The binder covers a surface of Takifugu exodeoxyribonuclease III where several loops run between helices, presenting hydrophobic side chains, charged groups and exposed backbone. The binder is a helical miniprotein of 64 residues.

Target sequence: MASKTLIFFDLETTGLQTDVCNIIQVSAICEGRAFNGYAVPELPLSEHVRNLTGFAVDGPYLYRHGVVMQTLLVKDLLRRFIDYLSQFYCPLLVAHNAERFDAPVIMRVMAENGLLQRFRQVVSGFVDTYQLIKRLNPSLPGYSLTALARQFLGQRFDAHNALEDAKILEKLFITWRPSKHHVDMCTSSI

Starting binder sequence: FSLTDDEYKEMAKKLRKYYRKNGDFSAEELKELDNMDDQELVVYIYHKLKGDEFWDLYDKFMSQ

Folding the sequences together gives this model.
């Protein structure tokens, strides 16, 4: 039986409410093959959040730290993401806290854009690395990507960029080398 | 993931207490936190913690 392909991904969104937030950025990486795309959110960002993240919206334009970003309509962004995933054998999407956050967000937004059936036809499921590392190492002082990058990779890491988040997560996963059993325990089917 | 109004209130209360005692916020920054309503504060801290460390605090404060 051929192994499923692990695709490490991350979302930047307007907020933490998975049933209403907008996707701003989708990023993924698999052995150097990356996806990165932006959409203009419809929900407002507070001044405090804009100052923290560098994201700002002015009319039809999304800015990051004062630089205009190339964006797509969220439907087109997600269609391109499905196309990216389609190039891999039986892709599994891997994210830190996927079950609680990234999976419900992307599943809802796919459904709202009429893409859920196509997404389900391509993606095998989600793996949650927050759950995984807690099972592998239940006594760590912290389970954030920032803490884990320092603990396992000896790297300082600033988790404000979805592509860099996905890359760090891939490195961590390779370092942990979890058994198929532990991965399966943290995998939800789509 | 969603929070009710009461859950926002509880989380915001614990975040304010935590950051007054344990955080590296200036007096000006603490005033800014006091000017936010509960939902705005939680969302702000979510982004400030890069979405990542937020879940450790949430589990510490709310999962019991």
């Amino acid at each position: 039986m051929a192994s499923k392909t692990l695709i490490f991904f991350d979302l930047e969104t307007t907020g933490l409410q998975t049933d209403v937030c907008n996707i701003i950025q989708v990023s993924a990486i698999c052995e150097g093959r990356a996806f990165n795309g932006y959409a203009v959110p419809e929900l407002p960002l507070s001044e405090h959040v804009r100052n923290l993240t560098g994201f700002a919206v002015d009319g039809p334009y999304l800015y990051r730290h004062g630089v205009v970003m190339q964006t797509l309509l969220v439907k087109d962004l997600l269609r391109r993401f499905i196309d990216y995933l389609s190039q891999f054998y039986c892709p599994l999407l891997v994210a830190h806290n996927a079950e609680r956050f990234d999976a419900p967000v992307i599943m809802r937004v796919m459904a709202e854009n009429g893409l859920l059936q196509r997404f389900r036809q391509v993606v095998s499921g989600f793996v949650d690395t927050y759950q995984l590392i807690k099972r592998l190492n239940p006594s760590l002082p912290g389970y954030s990507l920032t803490a884990l990058a320092r603990q396992f990779l000896g790297q300082r890491f600033d988790a404000h960029n979805a592509l860099e988040d996905a890359k760090i997560l891939e490195k961590l996963f390779i370092t942990w080398r979890p058994s198929k059993h532990h991965v399966d325990m943290c995998t939800s089917s789509i | 993931f969603s929070l009710t109004d009461d859950e926002y209130k509880e989380m915001a209360k614990k975040l304010r207490k935590y950051y007054r005692k344990n955080g590296d916020f200036s007096a000006e920054e603490l005033k800014e936190l006091d000017n936010m309503d509960d939902q705005e504060l939680v969302v702000y801290i979510y982004h400030k913690l890069k979405g990542d460390e937020f879940w450790d605090l949430y589990d510490k404060f709310m999962s019991q």

At the start, the binder's N-terminus lies along the target loop carrying L16 and T18. Helix 3 meets that loop and the target helix bearing H48 and L52, while helix 4 faces target R100, Y130 and Y143 to T146. Below, residues belong to the binder unless marked as the target's. All structures are computer models, and every outcome is predicted from them rather than measured.

## Mutant 1

Problem: What does S2N+Y46S do to the starting design?

Solution: Computed binding goes down sharply, and the starting design stays. The mutant cannot be placed reliably on the target. Loop residue S2 only grazes the target, whereas Y46 in helix 3 rests against target G15, L16 and F101. Losing that ring is the likelier cause, though neither replacement is tested alone.

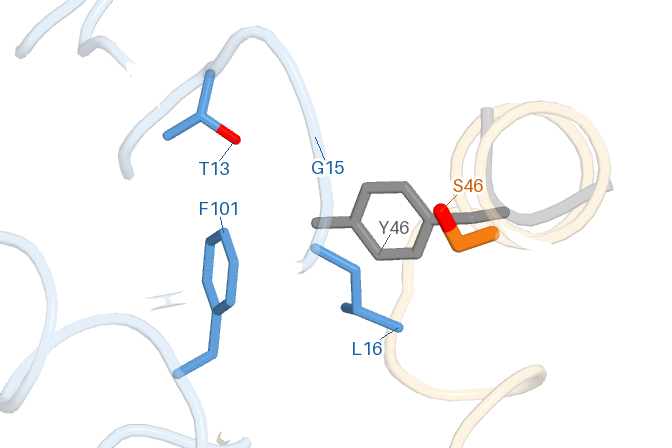
Y46S is shown with the old side chain gray, the new one orange, and target T13, G15, L16 and F101 blue. Throughout, dashed lines are the polar contacts of just the one model drawn; the text goes by what most predictions agree on, which may be fewer bonds.

## Mutant 2

Problem: How does D52S+W55F, both in helix 4, compare with the start?

Solution: It is predicted to be neutral and is not kept. S52 retains a hydrogen bond to the backbone of target L145 but loses the one to target T146. F55 still touches target N97 and F101, without tryptophan's reach to target R100 and Y130. The contacts do not explain why these losses cost so little.

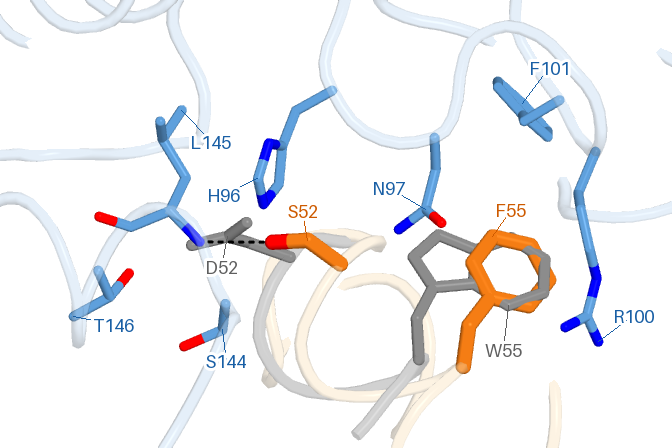
D52S+W55F is shown with target N97, R100, F101 and S144 to T146.

## Mutant 3

Problem: Is V43E+Y46F, in helix 3, expected to help or hurt?

Solution: It is expected to help, and becomes the best design so far. V43 hardly reaches the target, but the longer E43 lies against target L16 and hydrogen-bonds to its backbone. F46 keeps tyrosine's contacts with target G15, L16 and F101, so the hydroxyl seems dispensable. The added reach may explain the gain, but the two effects cannot be separated.

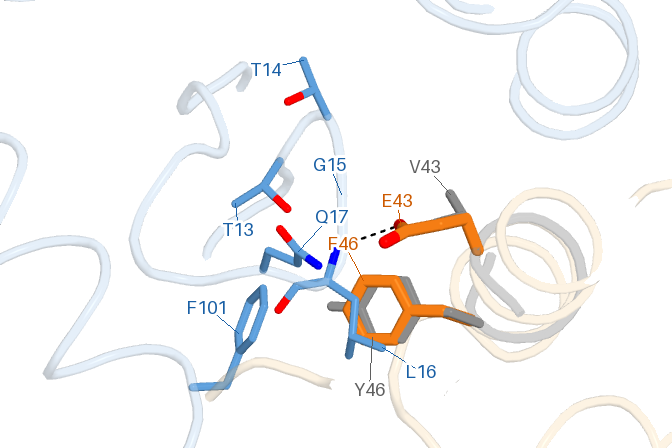
V43E+Y46F is shown beside target T13 to Q17 and F101.

## Mutant 4

Problem: With V43E+Y46F carried forward, what follows from F46L+D59S?

Solution: The mutant is a far poorer predicted binder and is dropped. It adopts a different pose, with L46 touching target L16 and Q17 but no longer target G15 or F101. In helix 4, S59 loses aspartate's salt bridges to target R100 and K134 and its hydrogen bond to target Y130. Both ring and charge may help position the binder.

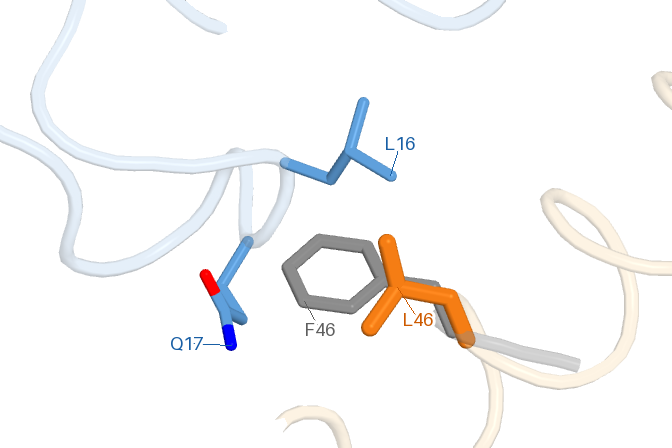
F46L is shown near target L16 and Q17, with the old binder laid onto the new pose.

## Mutant 5

Problem: What happens with Y8N+D56M, in helices 1 and 4?

Solution: The pair is predicted to be strongly deleterious and is discarded. Y8 leans on and hydrogen-bonds to target Q17, which N8 scarcely reaches. D56 hydrogen-bonds to target Y130 and the backbone of target Y143 and S144. Methionine touches both target tyrosines but makes none of those bonds, probably a poor exchange at such a polar site.

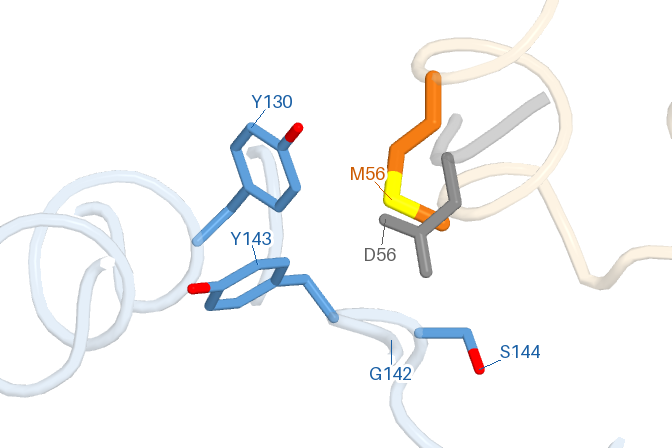
D56M is shown among target Y130, G142, Y143 and S144.

## Mutant 6

Problem: Does E40D+F54W move computed binding?

Solution: Computed binding is essentially unchanged, so the best design so far stands. In helix 3, E40 only brushes target S46 and H48, and D40 makes no lasting contact. In helix 4, W54 rests on target L16 as F54 does, suggesting that either aromatic ring serves.

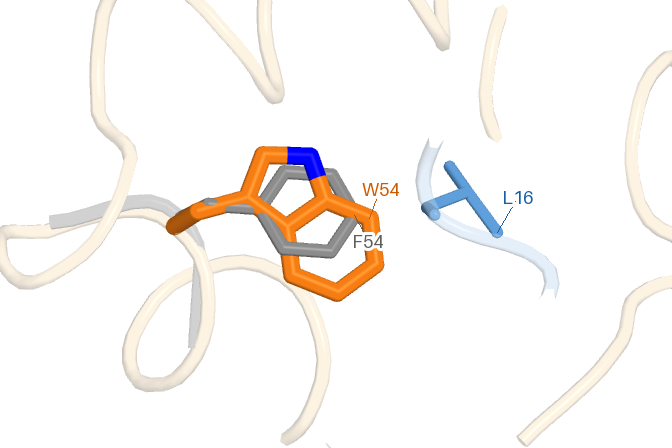
F54W is shown next to target L16.

## Mutant 7

Problem: How does the design respond to H47F+F54M?

Solution: Computed binding falls steeply, and the mutant is set aside. In helix 3, F47 trades histidine's hydrogen bonds to the backbone of target T13 and T14 for packing against target T14 and G15, while still touching target V49 and T53. M54 loses hold of target L16, and E43 loses its hydrogen bond there. Poorer coverage of that leucine may be responsible, though this pair alone cannot show it.

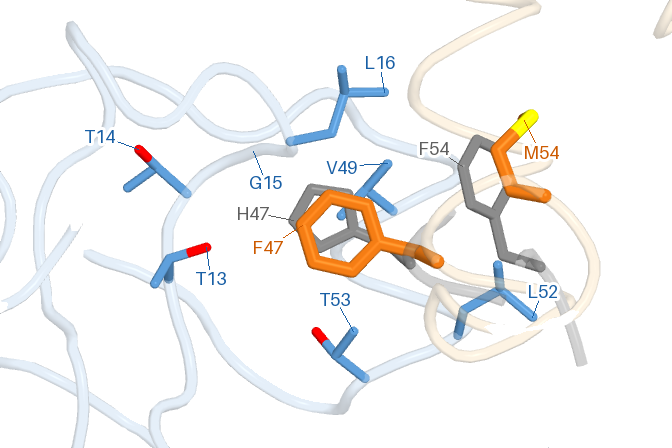
H47F+F54M is shown with target T13 to L16, V49 and T53.

## Mutant 8

Problem: What is predicted for H47R+D56Y?

Solution: It is expected to hurt badly and is not kept. No dependable pose emerges, so the new contacts are unknown. Arginine puts a long, charged chain where a ring meets target V49 and T53, and tyrosine removes the compact carboxylate beside target Y143 and S144. Either could spoil the fit.

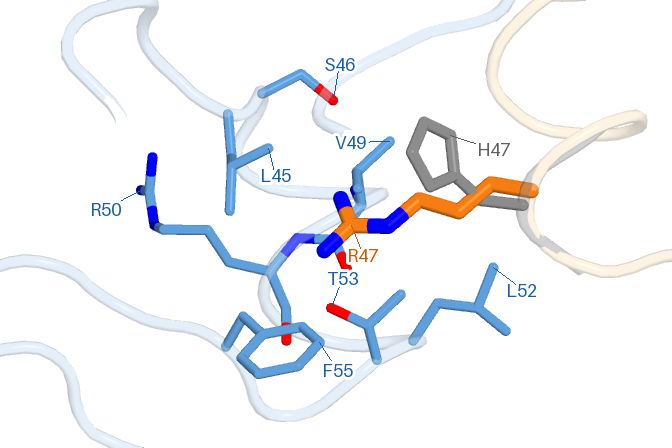
H47R, laid onto the earlier design's pose, is shown near target V49, R50, L52 and T53.

## Mutant 9

Problem: Is Y44S+D59I a better or poorer predicted binder?

Solution: It is a much poorer predicted binder and is dropped. Its placement is uncertain, leaving only the old contacts as clues. Serine removes the helix 3 ring that lies against target H48 and L52, while isoleucine cannot form salt bridges with target R100 and K134. Both losses plausibly matter.

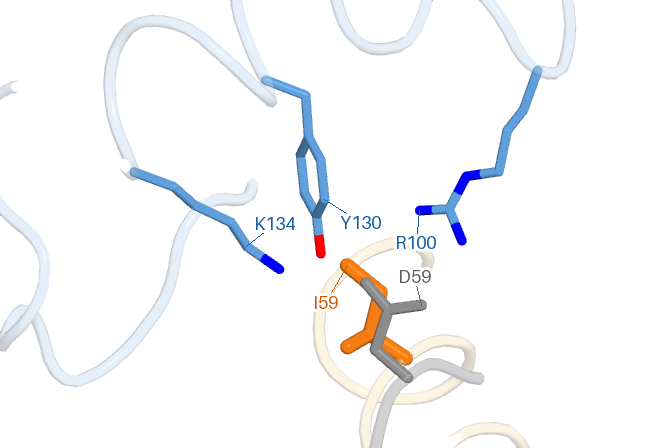
D59I, laid onto the earlier design's pose, is shown with target R100, Y130 and K134.

## Mutant 10

Problem: What does S2V+H47F do?

Solution: Computed binding goes up, making this the best design so far. V2 settles against target D19, where serine has no stable contact, and the backbones of F1 and L3 gain hydrogen bonds to target R100 and Q17, respectively. F47 again covers target T14, G15, V49 and T53. Neither replacement earns sole credit, but the presence of H47F here points to F54M as the likelier liability in mutant 7.

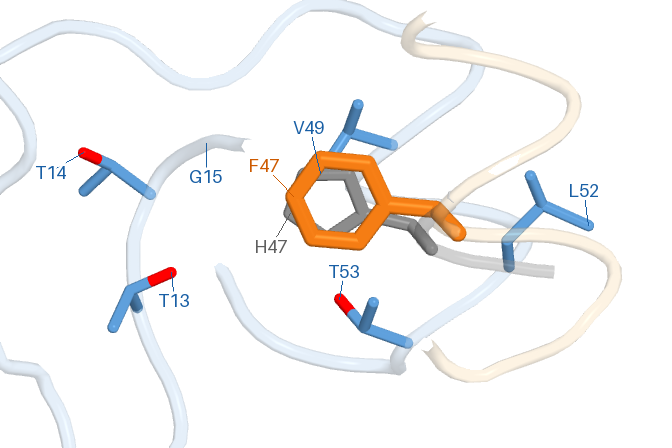
H47F is shown among target T13 to G15, V49, L52 and T53.

## Mutant 11

Problem: With S2V+H47F also carried forward, how does D6K+D52S fare?

Solution: It is predicted to be deleterious and is not kept. Position 6, in helix 1, makes no lasting target contact with either side chain. S52 gives up hydrogen bonds to target T146 and contact with target A159, and nearby K50 loses its salt bridge to target D158. This suggests D52S is the costly replacement.

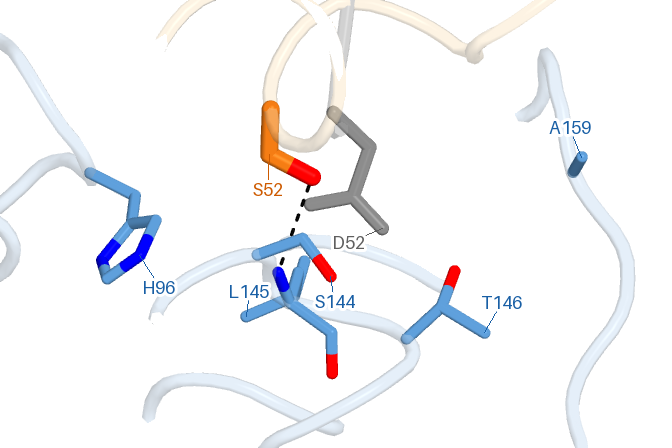
D52S is shown with target H96, S144 to T146 and A159.

## Mutant 12

Problem: What about L3M+D52S?

Solution: Computed binding goes down, and the best design so far stays. In the N-terminal loop, M3 keeps leucine's backbone hydrogen bond to target Q17, while the links to target T146 and D158 disappear again. The repetition implicates D52S, although its neutral result alongside W55F in the starting design suggests that the cost depends on context.

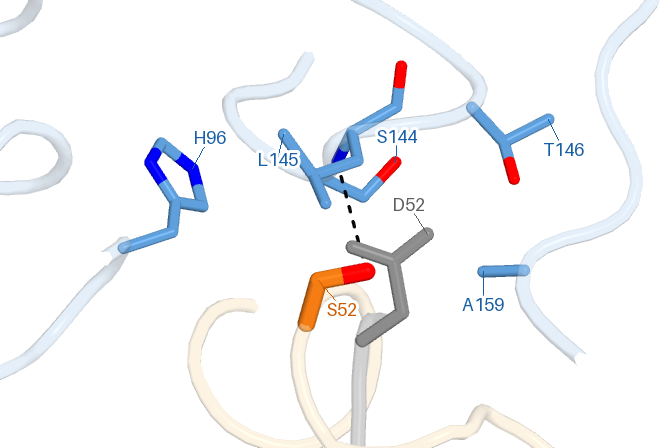
D52S is shown beside target S144, L145, T146 and A159.

## Mutant 13

Problem: What is the effect of F1Y+V2M at the N-terminus?

Solution: The pair is expected to hurt greatly and is discarded. Y1 keeps the backbone hydrogen bonds to target T18 but loses phenylalanine's contacts with target L16 and R100. M2 spreads across target Q17, D19 and V20, yet the more distant K50 and D52 lose bonds to target D158 and T146. The added hydroxyl or longer neighbor may shift how the binder sits.

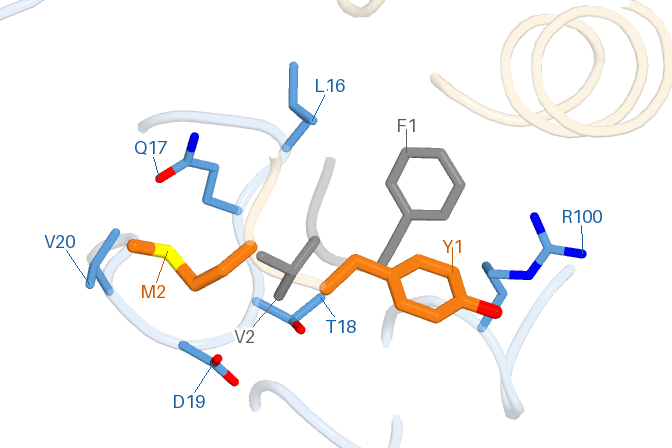
F1Y+V2M is shown with target L16 to V20 and R100.

## Mutant 14

Problem: How does G51K+D56W compare with the best design so far?

Solution: It is a far poorer predicted binder and is dropped. In the loop before helix 4, where glycine makes no stable contact, K51 adds a salt bridge to target D10 and a hydrogen bond to the backbone of target L11. However, W56 only skims target Y130, P141 and Y143, losing aspartate's hydrogen bonds, and D52 loses its bonds to the target backbone. These losses appear to outweigh the additions.

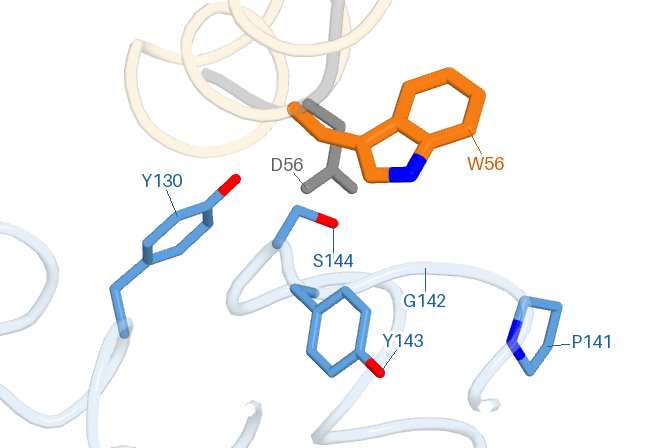
D56W is shown near target Y130 and P141 to S144.

## Mutant 15

Problem: What results from L3M+D56W?

Solution: Computed binding drops a long way, and neither replacement is kept. M3 loses the backbone hydrogen bond to target Q17, and W56 makes only glancing contact with target Y130 and Y143. Every mutant replacing D56 fares much worse, suggesting that this site favors a small hydrogen-bond acceptor, although each carries a second replacement.

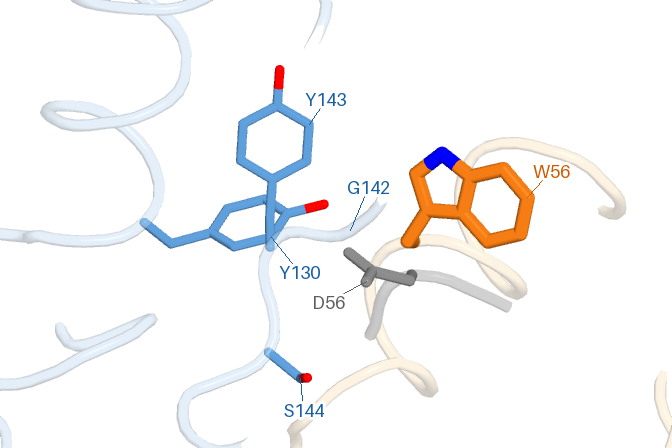
D56W is shown with target Y130, G142, Y143 and S144.

## Mutant 16

Problem: Does V2Y+K48I raise or lower computed binding?

Solution: It lowers computed binding severely and is set aside. Y2 loses valine's contact with target D19, while I48 in helix 3 touches target L52 as lysine does. Y8 and F47 also lose packing against target Q17 and T53, respectively. Tyrosine may be too bulky at position 2, but a cost from replacing the lysine cannot be excluded.

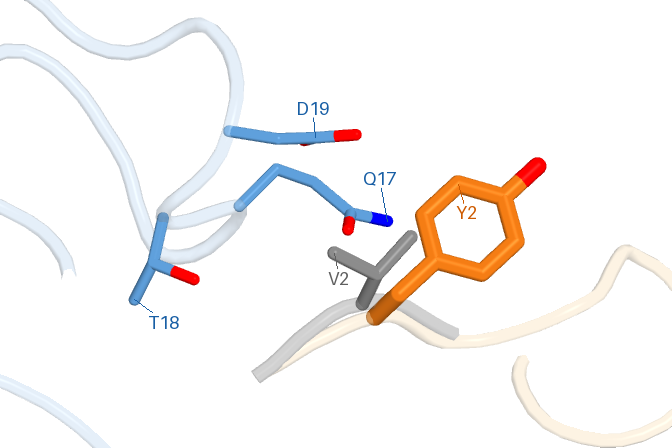
V2Y is shown beside target Q17, T18 and D19.

## The final design

The best design overall is mutant 10, which carries S2V+V43E+Y46F+H47F. It is a far better predicted binder than the start, and its interface is modelled with confidence.

Final sequence: FVLTDDEYKEMAKKLRKYYRKNGDFSAEELKELDNMDDQELVEYIFFKLKGDEFWDLYDKFMSQ

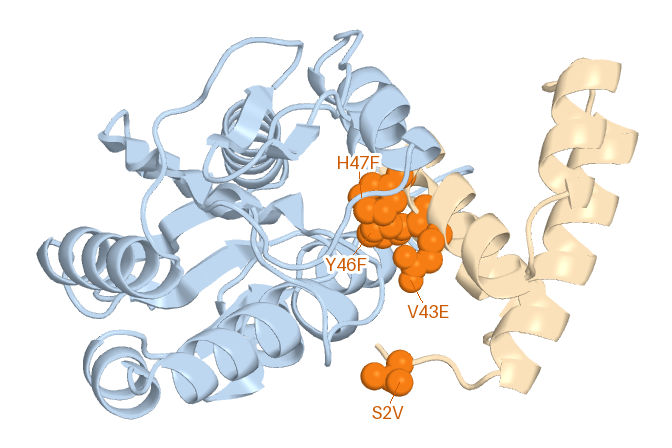
The whole final complex shows the target in pale blue and the binder in pale orange, with side chains that differ from the start as orange spheres.

## What this target wants

Because replacements come in pairs, preferences at single positions are inferences. The predictions favor aromatic side chains around target L16: phenylalanine at binder positions 1 and 46, and phenylalanine or tryptophan at 54, with glutamate at 43 alongside. They also favor a compact valine at 2 against target D19, Y44 against target H48 and L52, and F47 against target V49 and T53. W55 spans target N97, R100, F101 and Y130, though phenylalanine is tolerated there in one pairing.

Along helix 4, the predictions favor aspartates: D52 for the backbone of target L145 and T146, D56 for target Y130 and the backbone of target Y143 and S144, and D59 for the positive charges of target R100 and K134. Nearby, K50 pairs with target D158.

The predictions disfavor losing the rings at 44, 46, 47 or 54, putting bulky or hydrophobic residues at 56, removing the charge at 52 or 59, and enlarging F1 or V2. New contacts elsewhere do not appear to make up for disturbing these positions.